The target is a ubiquitin-like protease family domain-containing protein from Ciona: MKMDEIVLSYHDSLLRKSDLSLLEAGNWLNDKLIGFMFEYYQNEIFAENAEKVSFLDPDFVQLIKLLPDTDIEGLISPLNLGTKRLIFLPINNNPDPEAGGSHWSLLVLDQDLNIFEHYDSYGDTNYLVAVEVASKFSSILKSQVKKVPTPQQCNGSDCGVYVIKIALLIGQSKLRSSPWKPDQLTYDIISRERENMKELILSKAGSS

The starting binder is a nanobody (VHH) of 112 residues: EVQLVESGGGLVQAGGSLRLSCVASGITKPSVRKAWYRQPPGNERDWVATIYRDSGHYADSVKGRFTVSRDNAKNTLYLQMNSLEPEDTATYYCWDRYYDIWGQGTLVTVSS

The two are predicted to dock like this:
Amino acid sequence: MKMDEIVLSYHDSLLRKSDLSLLEAGNWLNDKLIGFMFEYYQNEIFAENAEKVSFLDPDFVQLIKLLPDTDIEGLISPLNLGTKRLIFLPINNNPDPEAGGSHWSLLVLDQDLNIFEHYDSYGDTNYLVAVEVASKFSSILKSQVKKVPTPQQCNGSDCGVYVIKIALLIGQSKLRSSPWKPDQLTYDIISRERENMKELILSKAGSS
Amino acid sequence: EVQLVESGGGLVQAGGSLRLSCVASGITKPSVRKAWYRQPPGNERDWVATIYRDSGHYADSVKGRFTVSRDNAKNTLYLQMNSLEPEDTATYYCWDRYYDIWGQGTLVTVSS
Repeated sequence: MKMDEIVLSYHDSLLRKSDLSLLEAGNWLNDKLIGFMFEYYQNEIFAENAEKVSFLDPDFVQLIKLLPDTDIEGLISPLNLGTKRLIFLPINNNPDPEAGGSHWSLLVLDQDLNIFEHYDSYGDTNYLVAVEVASKFSSILKSQVKKVPTPQQCNGSDCGVYVIKIALLIGQSKLRSSPWKPDQLTYDIISRERENMKELILSKAGSS
Repeated sequence: EVQLVESGGGLVQAGGSLRLSCVASGITKPSVRKAWYRQPPGNERDWVATIYRDSGHYADSVKGRFTVSRDNAKNTLYLQMNSLEPEDTATYYCWDRYYDIWGQGTLVTVSS
């Protein structure tokens, strides 16, 4: 049996060659890649804002989505999310607990505005899922989910890249007063993000 | 080489109990999330139980009868199965989220 080689171990993220191969054009990103980038944002890009922001792991958000409401408080309470200004929740449309699904989007809990914002690069595909997830976080914020006009992907595979890039831009805008514009989400920029992620992962693998 | 090895399966009478173990070897850190799945003969693999940090979570069909737990010092995940029924007959697999690997499985057969 051939072992799928580990490329990078970074905090609670582990990436294998098969995960890295999904950065090639035309492939859907999995939860491992999104989770790694969110952990990178949490621990490096926004390190000085760590008390104000949480980038939640896609696996955790999926677990919250799928578990009965009676299980939720025990999972959320230990995270001490009530003091966070921003909480980033990657949304997958997968109805099952294992990896899968066909679409990623981003839900952002903004405690300064007392609102959930939902960013979906493919129409409103994940809106109802986002509403369901938001309801699971009612101990932190009980509010409506606003649909935010979002640049639309022009292929079937880039939704995870949009999630990653939008999360960065929102964090920079809301935590560092660096406003973003829709032209930062062009097809060319999104295409370059796959290569940027690959370079980042390989650079960290080389230094470890 | 990270590996998961399940054990503790076997033949048991309905109403009986079994304790499954899943030992992880070659790991450098314990995973936050681990799970048990089962595959009944001729059927799809079904989720059974998940442990996330300190809490266990269960499929409706096993709630109240099964308990998931872990011993991080021994790198071992457990599934305590009580009040077993013939529909619990399946190959049971453990899964580790961090390493994203499965064990080879251990067969549980519950006779009526």

Both chains are numbered sequentially, with no antibody numbering scheme. The site includes a hydrophobic patch (Phe60, Leu63, Leu67, Leu75 and Leu79), mostly on helices, and the charged helical residues Asp31, Lys32, Asp59 and Asp71. Ser9, Ser13, Leu14 and Arg16 lie in strands, with His11 and Asp12 in a connecting loop. The binder meets these surfaces with all three CDR loops and with framework residue Trp47.

Every structure and binding outcome described here is computed rather than measured. Each mutant carries one swap and is compared with the reference, the best design so far, which at first is the starting binder.

The swap R53V is predicted to be neutral for binding. Arg53, in the binder's CDR2, only grazes the target's Leu79, and valine makes no lasting contact. So marginal a touch appears dispensable. The reference is unchanged.

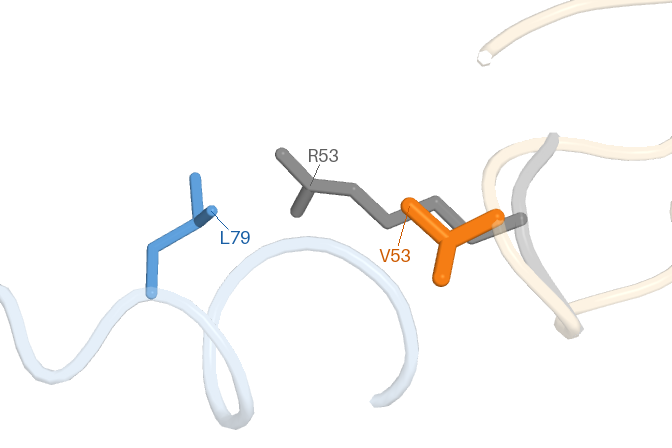
R53V near the target's Leu79, with the old side chain in gray, the new one in orange and target residues in blue. In every panel, a dashed line is a polar contact in that particular model; only those that persist from model to model count as bonds in the text.

Consider Y98F, which does not appreciably change predicted binding. In CDR3, Tyr98 rests against the target's Asp12, Ser13 and Leu14 and hydrogen-bonds to Ser9. Phenylalanine, lacking the hydroxyl, keeps the packing and loses the bond. Elsewhere, the binder's Trp47 slips off the target's Leu67. Neither loss seems costly, but without a gain the swap is not kept.

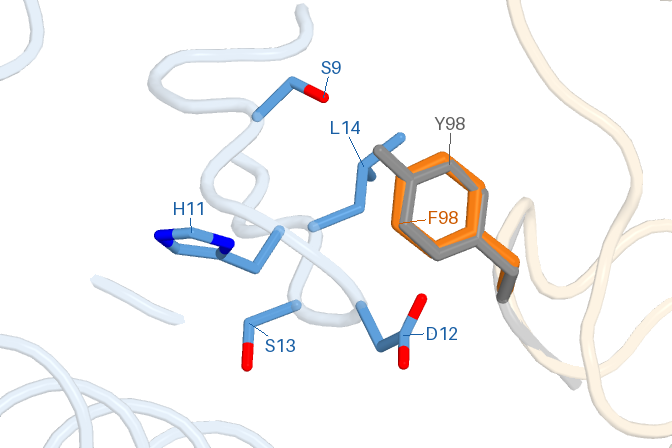
Y98F with target residues Ser9, His11, Asp12, Ser13 and Leu14.

With Y99W in place, the target is modelled to be engaged about as well as by the reference. Tyr99, also in CDR3, lies against the target's Leu14 and makes a backbone hydrogen bond to Arg16. Tryptophan preserves both and reaches the target's Ile6, while the binder's Tyr37 meets the target's Glu98. However, the binder's Trp47 and Tyr98 lose touch with Leu67 and Ser13, respectively. The gains and losses may cancel, and tyrosine stays.

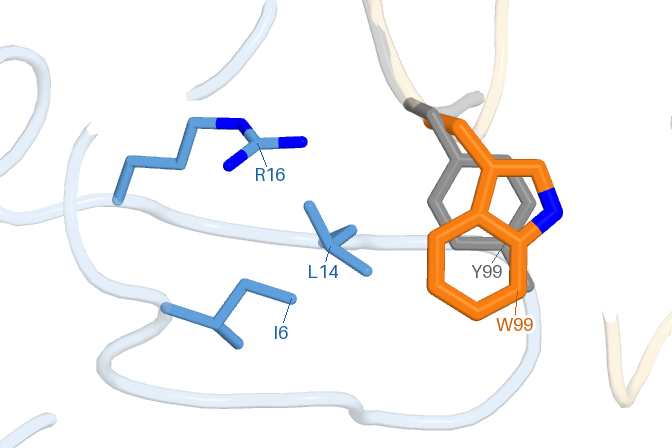
Y99W with target residues Ile6, Leu14 and Arg16.

Introducing D100Q lowers the predicted affinity. Asp100 of CDR3 sits against the target's Lys32 and forms a salt bridge with it. Glutamine maintains the contact but has no charge to pair with the lysine. That loss may contribute, although an effect on the loop itself is also possible. Asp100 is retained.

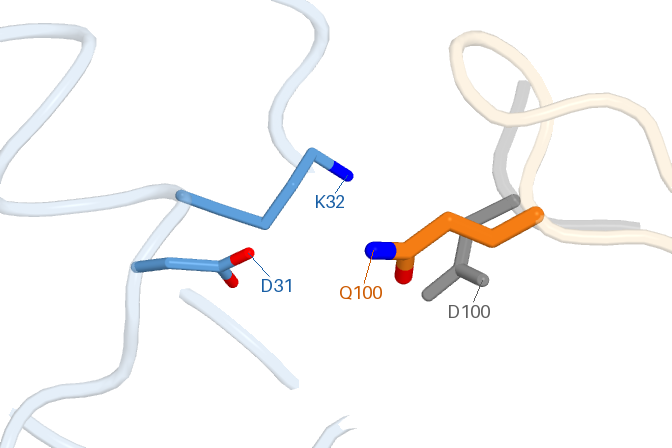
D100Q with target residues Asp31 and Lys32.

K29A pushes predicted binding sharply downward. Lys29, in CDR1, forms a salt bridge with the target's Asp12 and a hydrogen bond to the backbone of His11. Alanine's methyl group can do neither, and the mutant cannot be placed reliably on the target. The lysine probably anchors this edge of the interface, and it stays.

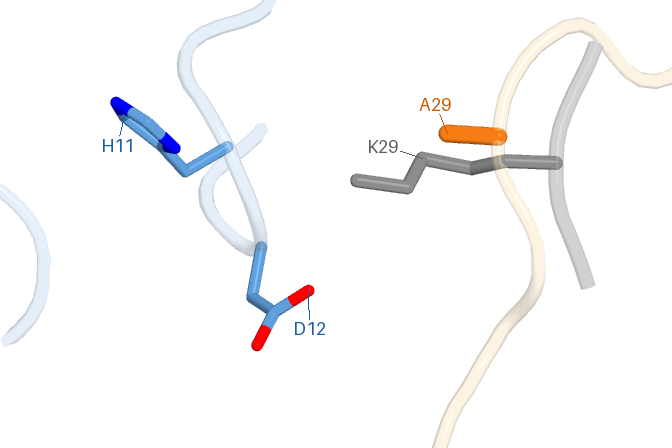
K29A with target residues His11 and Asp12.

The effect of Y99F on computed binding is neutral. Like tryptophan, phenylalanine keeps the packing on the target's Leu14 and the backbone bond to Arg16, which suggests that the tyrosine hydroxyl adds little. Elsewhere, the binder's Arg33 gains contact with Leu63, and its Tyr98 loses Ser13. The reference stands.

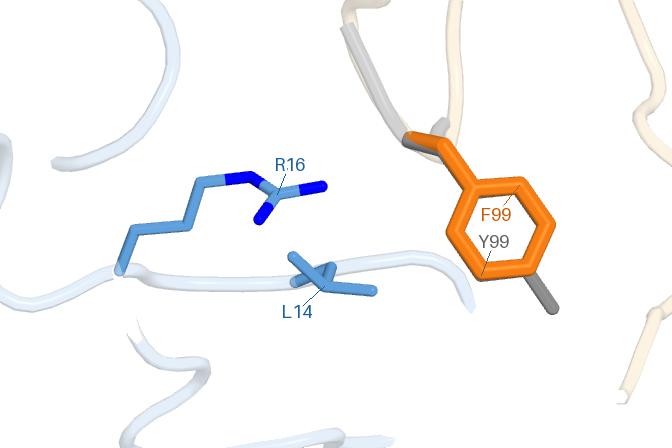
Y99F with target residues Leu14 and Arg16.

Now take R33H, which helps predicted binding. Arg33 of CDR1 lies against the target's Asp59, forming a salt bridge with it and a hydrogen bond to its backbone. Histidine gives up the salt bridge but still packs and hydrogen-bonds there. CDR3 adjusts too: Tyr98 gains a backbone hydrogen bond to the target's Lys32, while Asp100 loses its salt bridge to that residue.

A compact, largely neutral ring may let the loops settle better, especially as the binder's Arg97 already pairs with Asp59. Tallying salt bridges would have pointed the other way. This mutant becomes the reference.

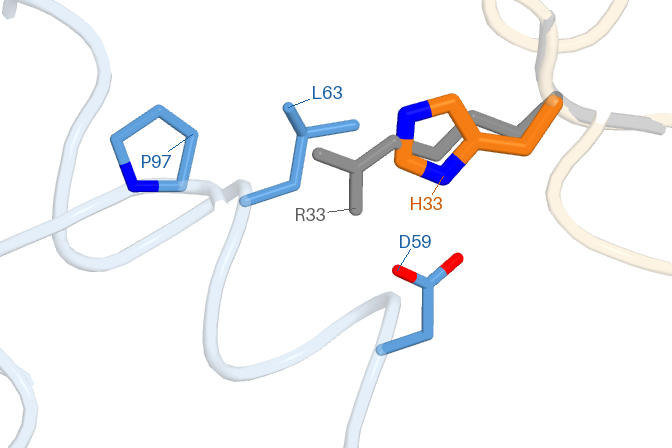
R33H with target residues Asp59, Leu63 and Pro97.

With D100F in place, the target is predicted to be engaged far less well than by the new reference. Asp100 now only brushes the target's Lys32, as does phenylalanine, though the mutant also loses the packing of the binder's Arg97 on Lys32. These small changes hardly explain so large a drop. Since glutamine also does worse, a short acidic side chain may support the shape of CDR3 or offset nearby positive charge, even without a salt bridge. Aspartate stays.

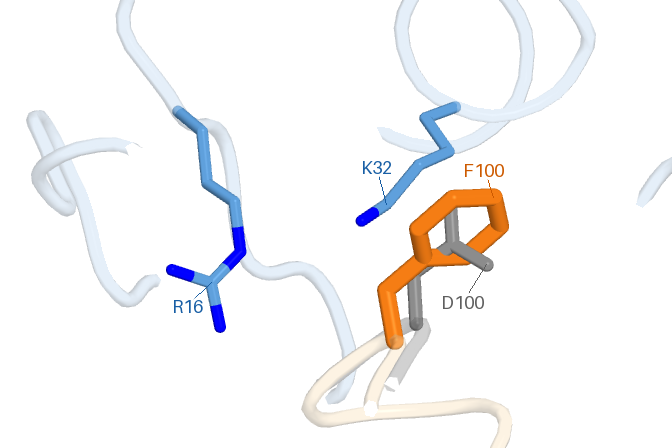
D100F with target residues Arg16 and Lys32.

Introducing R97H reduces the binder's expected affinity. Arg97 of CDR3 forms salt bridges with the target's Asp31 and Asp59 and packs against Asp59 and Lys32, despite sharing the lysine's charge. Histidine keeps a backbone hydrogen bond to Lys32 and the packing on Asp59, but loses the salt bridges and the packing on Lys32. Attraction to the aspartates apparently outweighs repulsion from the lysine, so the swap that helps at position 33 does not transfer here. Arginine stays.

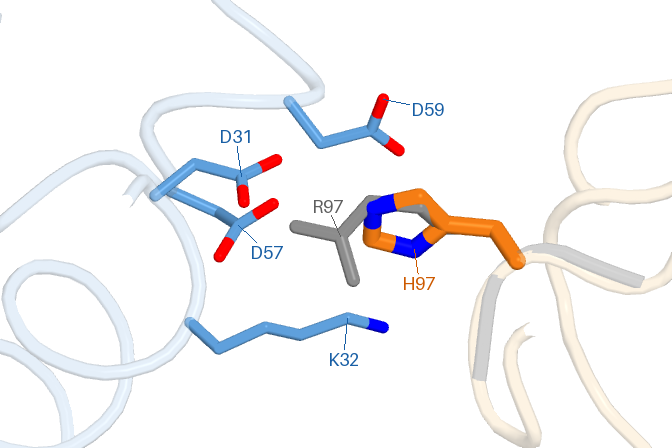
R97H with target residues Asp31, Lys32, Asp57 and Asp59.

Y98F, now made alongside His33, moves predicted binding neither up nor down. Phenylalanine still covers the target's Asp12, Ser13 and Leu14, but the hydrogen bond to Ser9 and the recently gained backbone bond to Lys32 both disappear. The ring's packing seems to matter more than either bond, which also cautions against crediting the R33H gain to that backbone bond alone. The reference is unchanged.

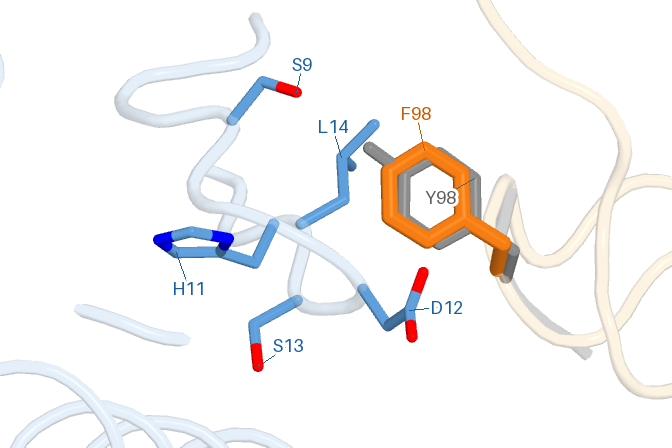
Y98F in the His33 background, with target residues Ser9, His11, Asp12, Ser13 and Leu14.

Y99R is predicted to be strongly unfavorable for binding. No dependable bound arrangement emerges, so the fate of the contacts with the target's Leu14 and Arg16 is unknown. Tyrosine, phenylalanine and tryptophan all offer Leu14 a broad aromatic face. Arginine probably covers it poorly and brings positive charge near the target's Arg16 and Lys32. The swap is discarded.

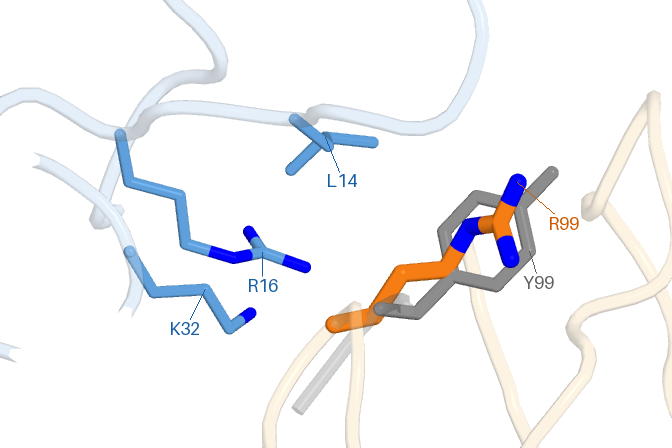
Y99R laid onto the reference's pose, with target residues Leu14, Arg16 and Lys32.

Consider S55W, which greatly hurts predicted binding. Ser55 of CDR2 only skims the target's Gly74 and Leu75. Tryptophan packs against Leu67, Asp71 and Leu75 and hydrogen-bonds to the backbone of Asp71. However, the binder's His57 loses its own hydrogen bond to Asp71 and its packing on Asp71 and Leu75. The large ring seems to displace a better-fitting neighbor, so its new contacts come at a net cost. Serine stays.

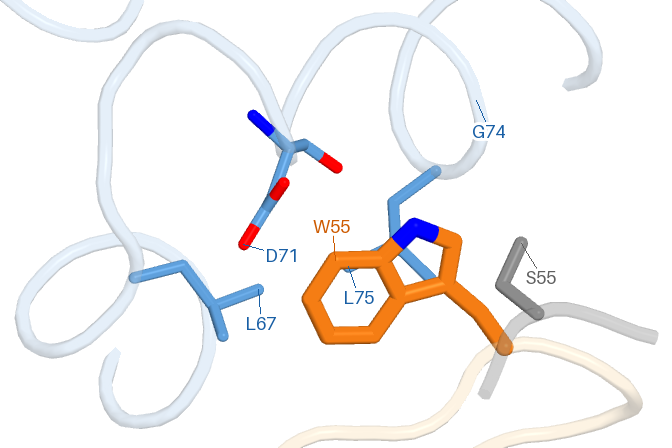
S55W with target residues Leu67, Asp71, Gly74 and Leu75.

With R97D in place, the target is engaged far more poorly in the prediction, and no credible pose is found. The swap puts a negative charge where arginine bridges the target's Asp31 and Asp59. Histidine merely removes that attraction, whereas aspartate presumably turns it into repulsion, which fits the larger penalty. Arg97 is retained.

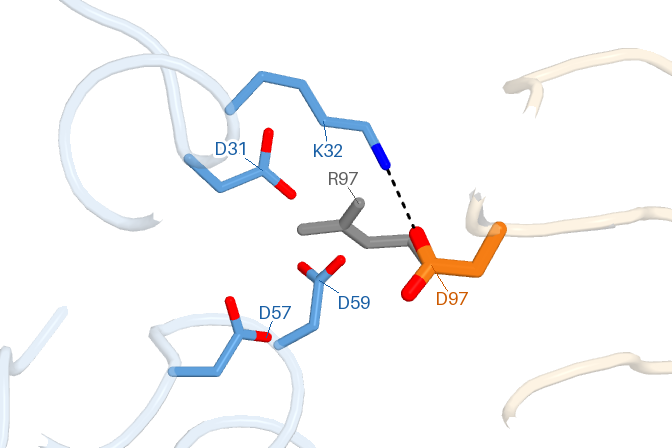
R97D with target residues Asp31, Lys32, Asp57 and Asp59.

Introducing R53K lowers the computed affinity. Lysine preserves the positive charge and, like arginine, makes only glancing contact with the target's Leu79. The contacts do not explain the decline, particularly since valine is tolerated here in the starting binder. The reference keeps arginine.

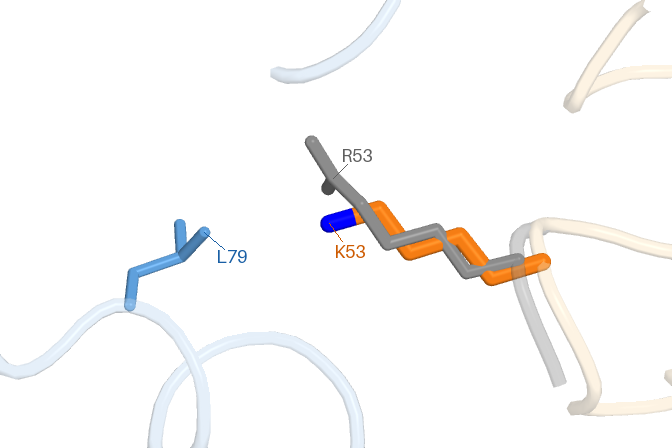
R53K near the target's Leu79.

Y52K drives predicted binding steeply downward. Tyr52 of CDR2 nestles against the target's Phe60, Leu63 and Leu75, in the middle of the hydrophobic patch. With lysine, the model finds no convincing way to seat the binder. A slender chain ending in a charge is probably a poor substitute for a ring on this nonpolar surface. Tyrosine stays.

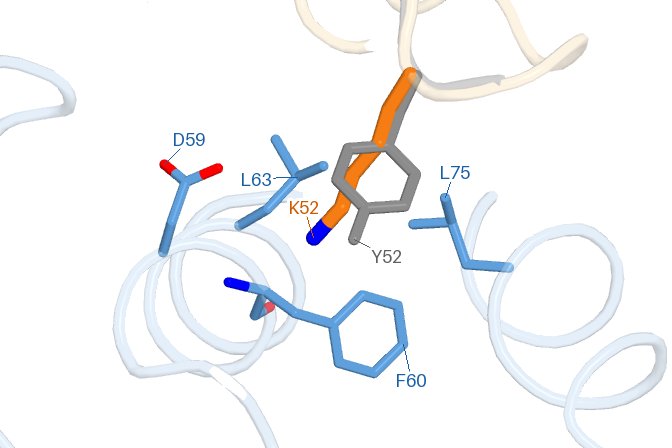
Y52K laid onto the reference's pose, with target residues Asp59, Phe60, Leu63 and Leu75.

Y52R is computed to be strongly unfavorable for binding. Arginine still touches the target's Phe60 but loses Leu63 and Leu75, and the binder's His57 loses both its packing and its hydrogen bond with Asp71. As with lysine, a charged side chain seems ill suited to the patch, and here the disturbance spreads along CDR2. The swap is not kept.

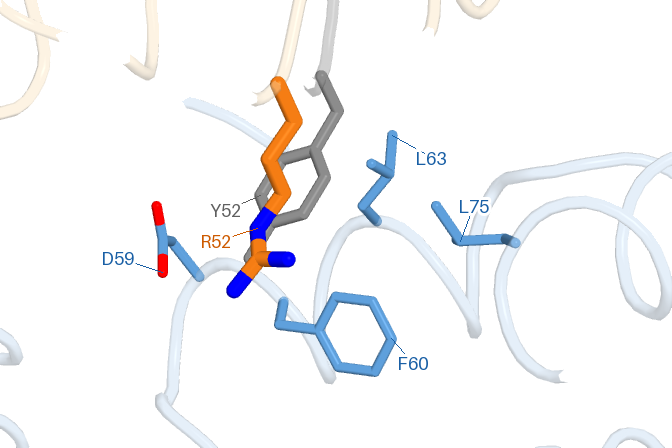
Y52R with target residues Asp59, Phe60, Leu63 and Leu75.

Now take Y52W, which hurts predicted binding, though less than the charged swaps do. Tryptophan reaches the same target residues as tyrosine: Phe60, Leu63 and Leu75. Its aromatic character may explain the milder penalty. The contacts do not show why it trails tyrosine, but the larger ring may fit less comfortably. Tyr52 remains.

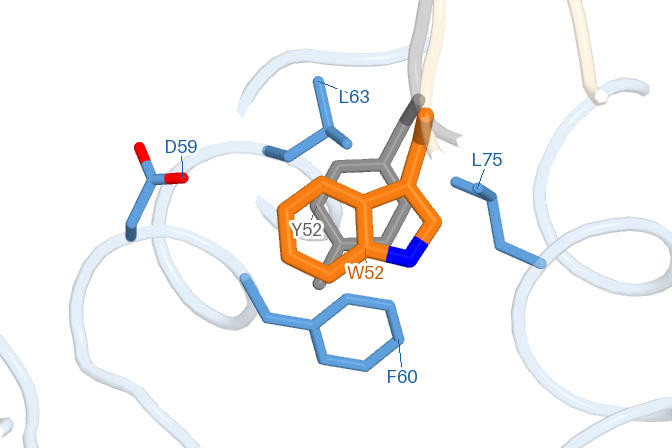
Y52W with target residues Asp59, Phe60, Leu63 and Leu75.

With K34M in place, the target is predicted to be engaged better than by the reference. Neither lysine nor methionine at this CDR1 position makes sustained contact with the target, so the interface offers no direct explanation. An uncharged side chain of similar length may pack better within the nanobody and steady the neighboring His33. This mutant becomes the reference.

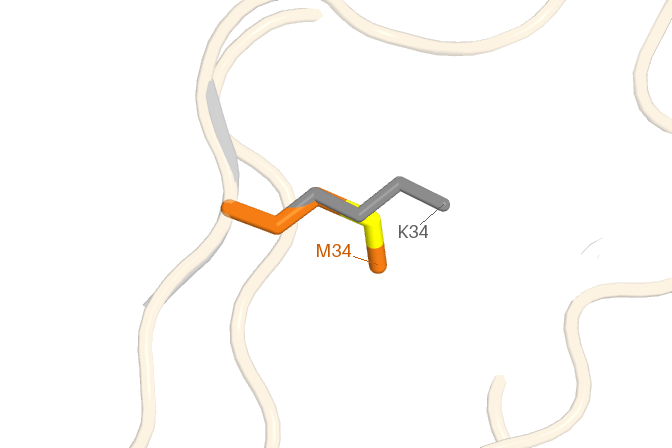
K34M, with no target residue close enough to be drawn.

The best design overall is R33H+K34M: EVQLVESGGGLVQAGGSLRLSCVASGITKPSVHMAWYRQPPGNERDWVATIYRDSGHYADSVKGRFTVSRDNAKNTLYLQMNSLEPEDTATYYCWDRYYDIWGQGTLVTVSS

Its predicted binding is far better than that of the starting binder, although the modelled interface is only moderately confident. In this complex, His33 packs against the target's Leu63 as well as Asp59.

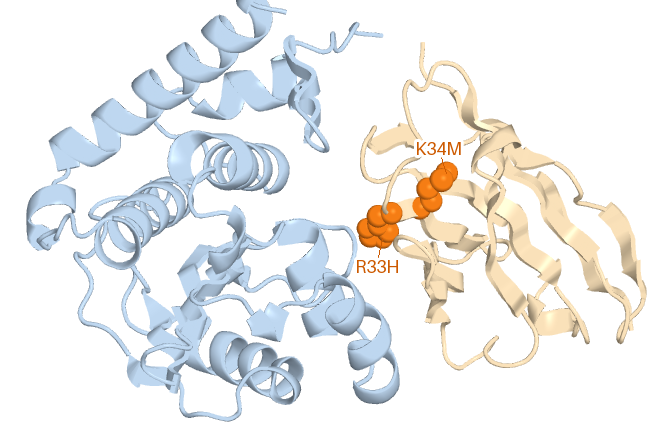
The whole final complex, with the target in pale blue, the binder in pale orange and the side chains changed by R33H+K34M as orange spheres.

For this target, the predictions favor positive charge in two places: the binder's Lys29 against the target's His11 and Asp12, and its Arg97 between Asp31 and Asp59. They favor aromatic rings on the nonpolar surfaces. Tyrosine is the best side chain tried at binder position 52, facing Phe60, Leu63 and Leu75. Near the target's Leu14 there is more latitude, with tyrosine or phenylalanine serving at binder position 98, and either of these or tryptophan at 99. The binder's Trp47 and His57 complete the modelled interface around the target's Leu67, Asp71 and Leu75, though neither is itself varied.

Among the binder's supporting positions, the predictions prefer histidine to arginine at 33, methionine to lysine at 34, and aspartate to glutamine or phenylalanine at 100. They argue against stripping or reversing the charge at 97, truncating Lys29, placing positive charge at 52 or 99, putting lysine at 53, and crowding His57 with a bulky residue at 55.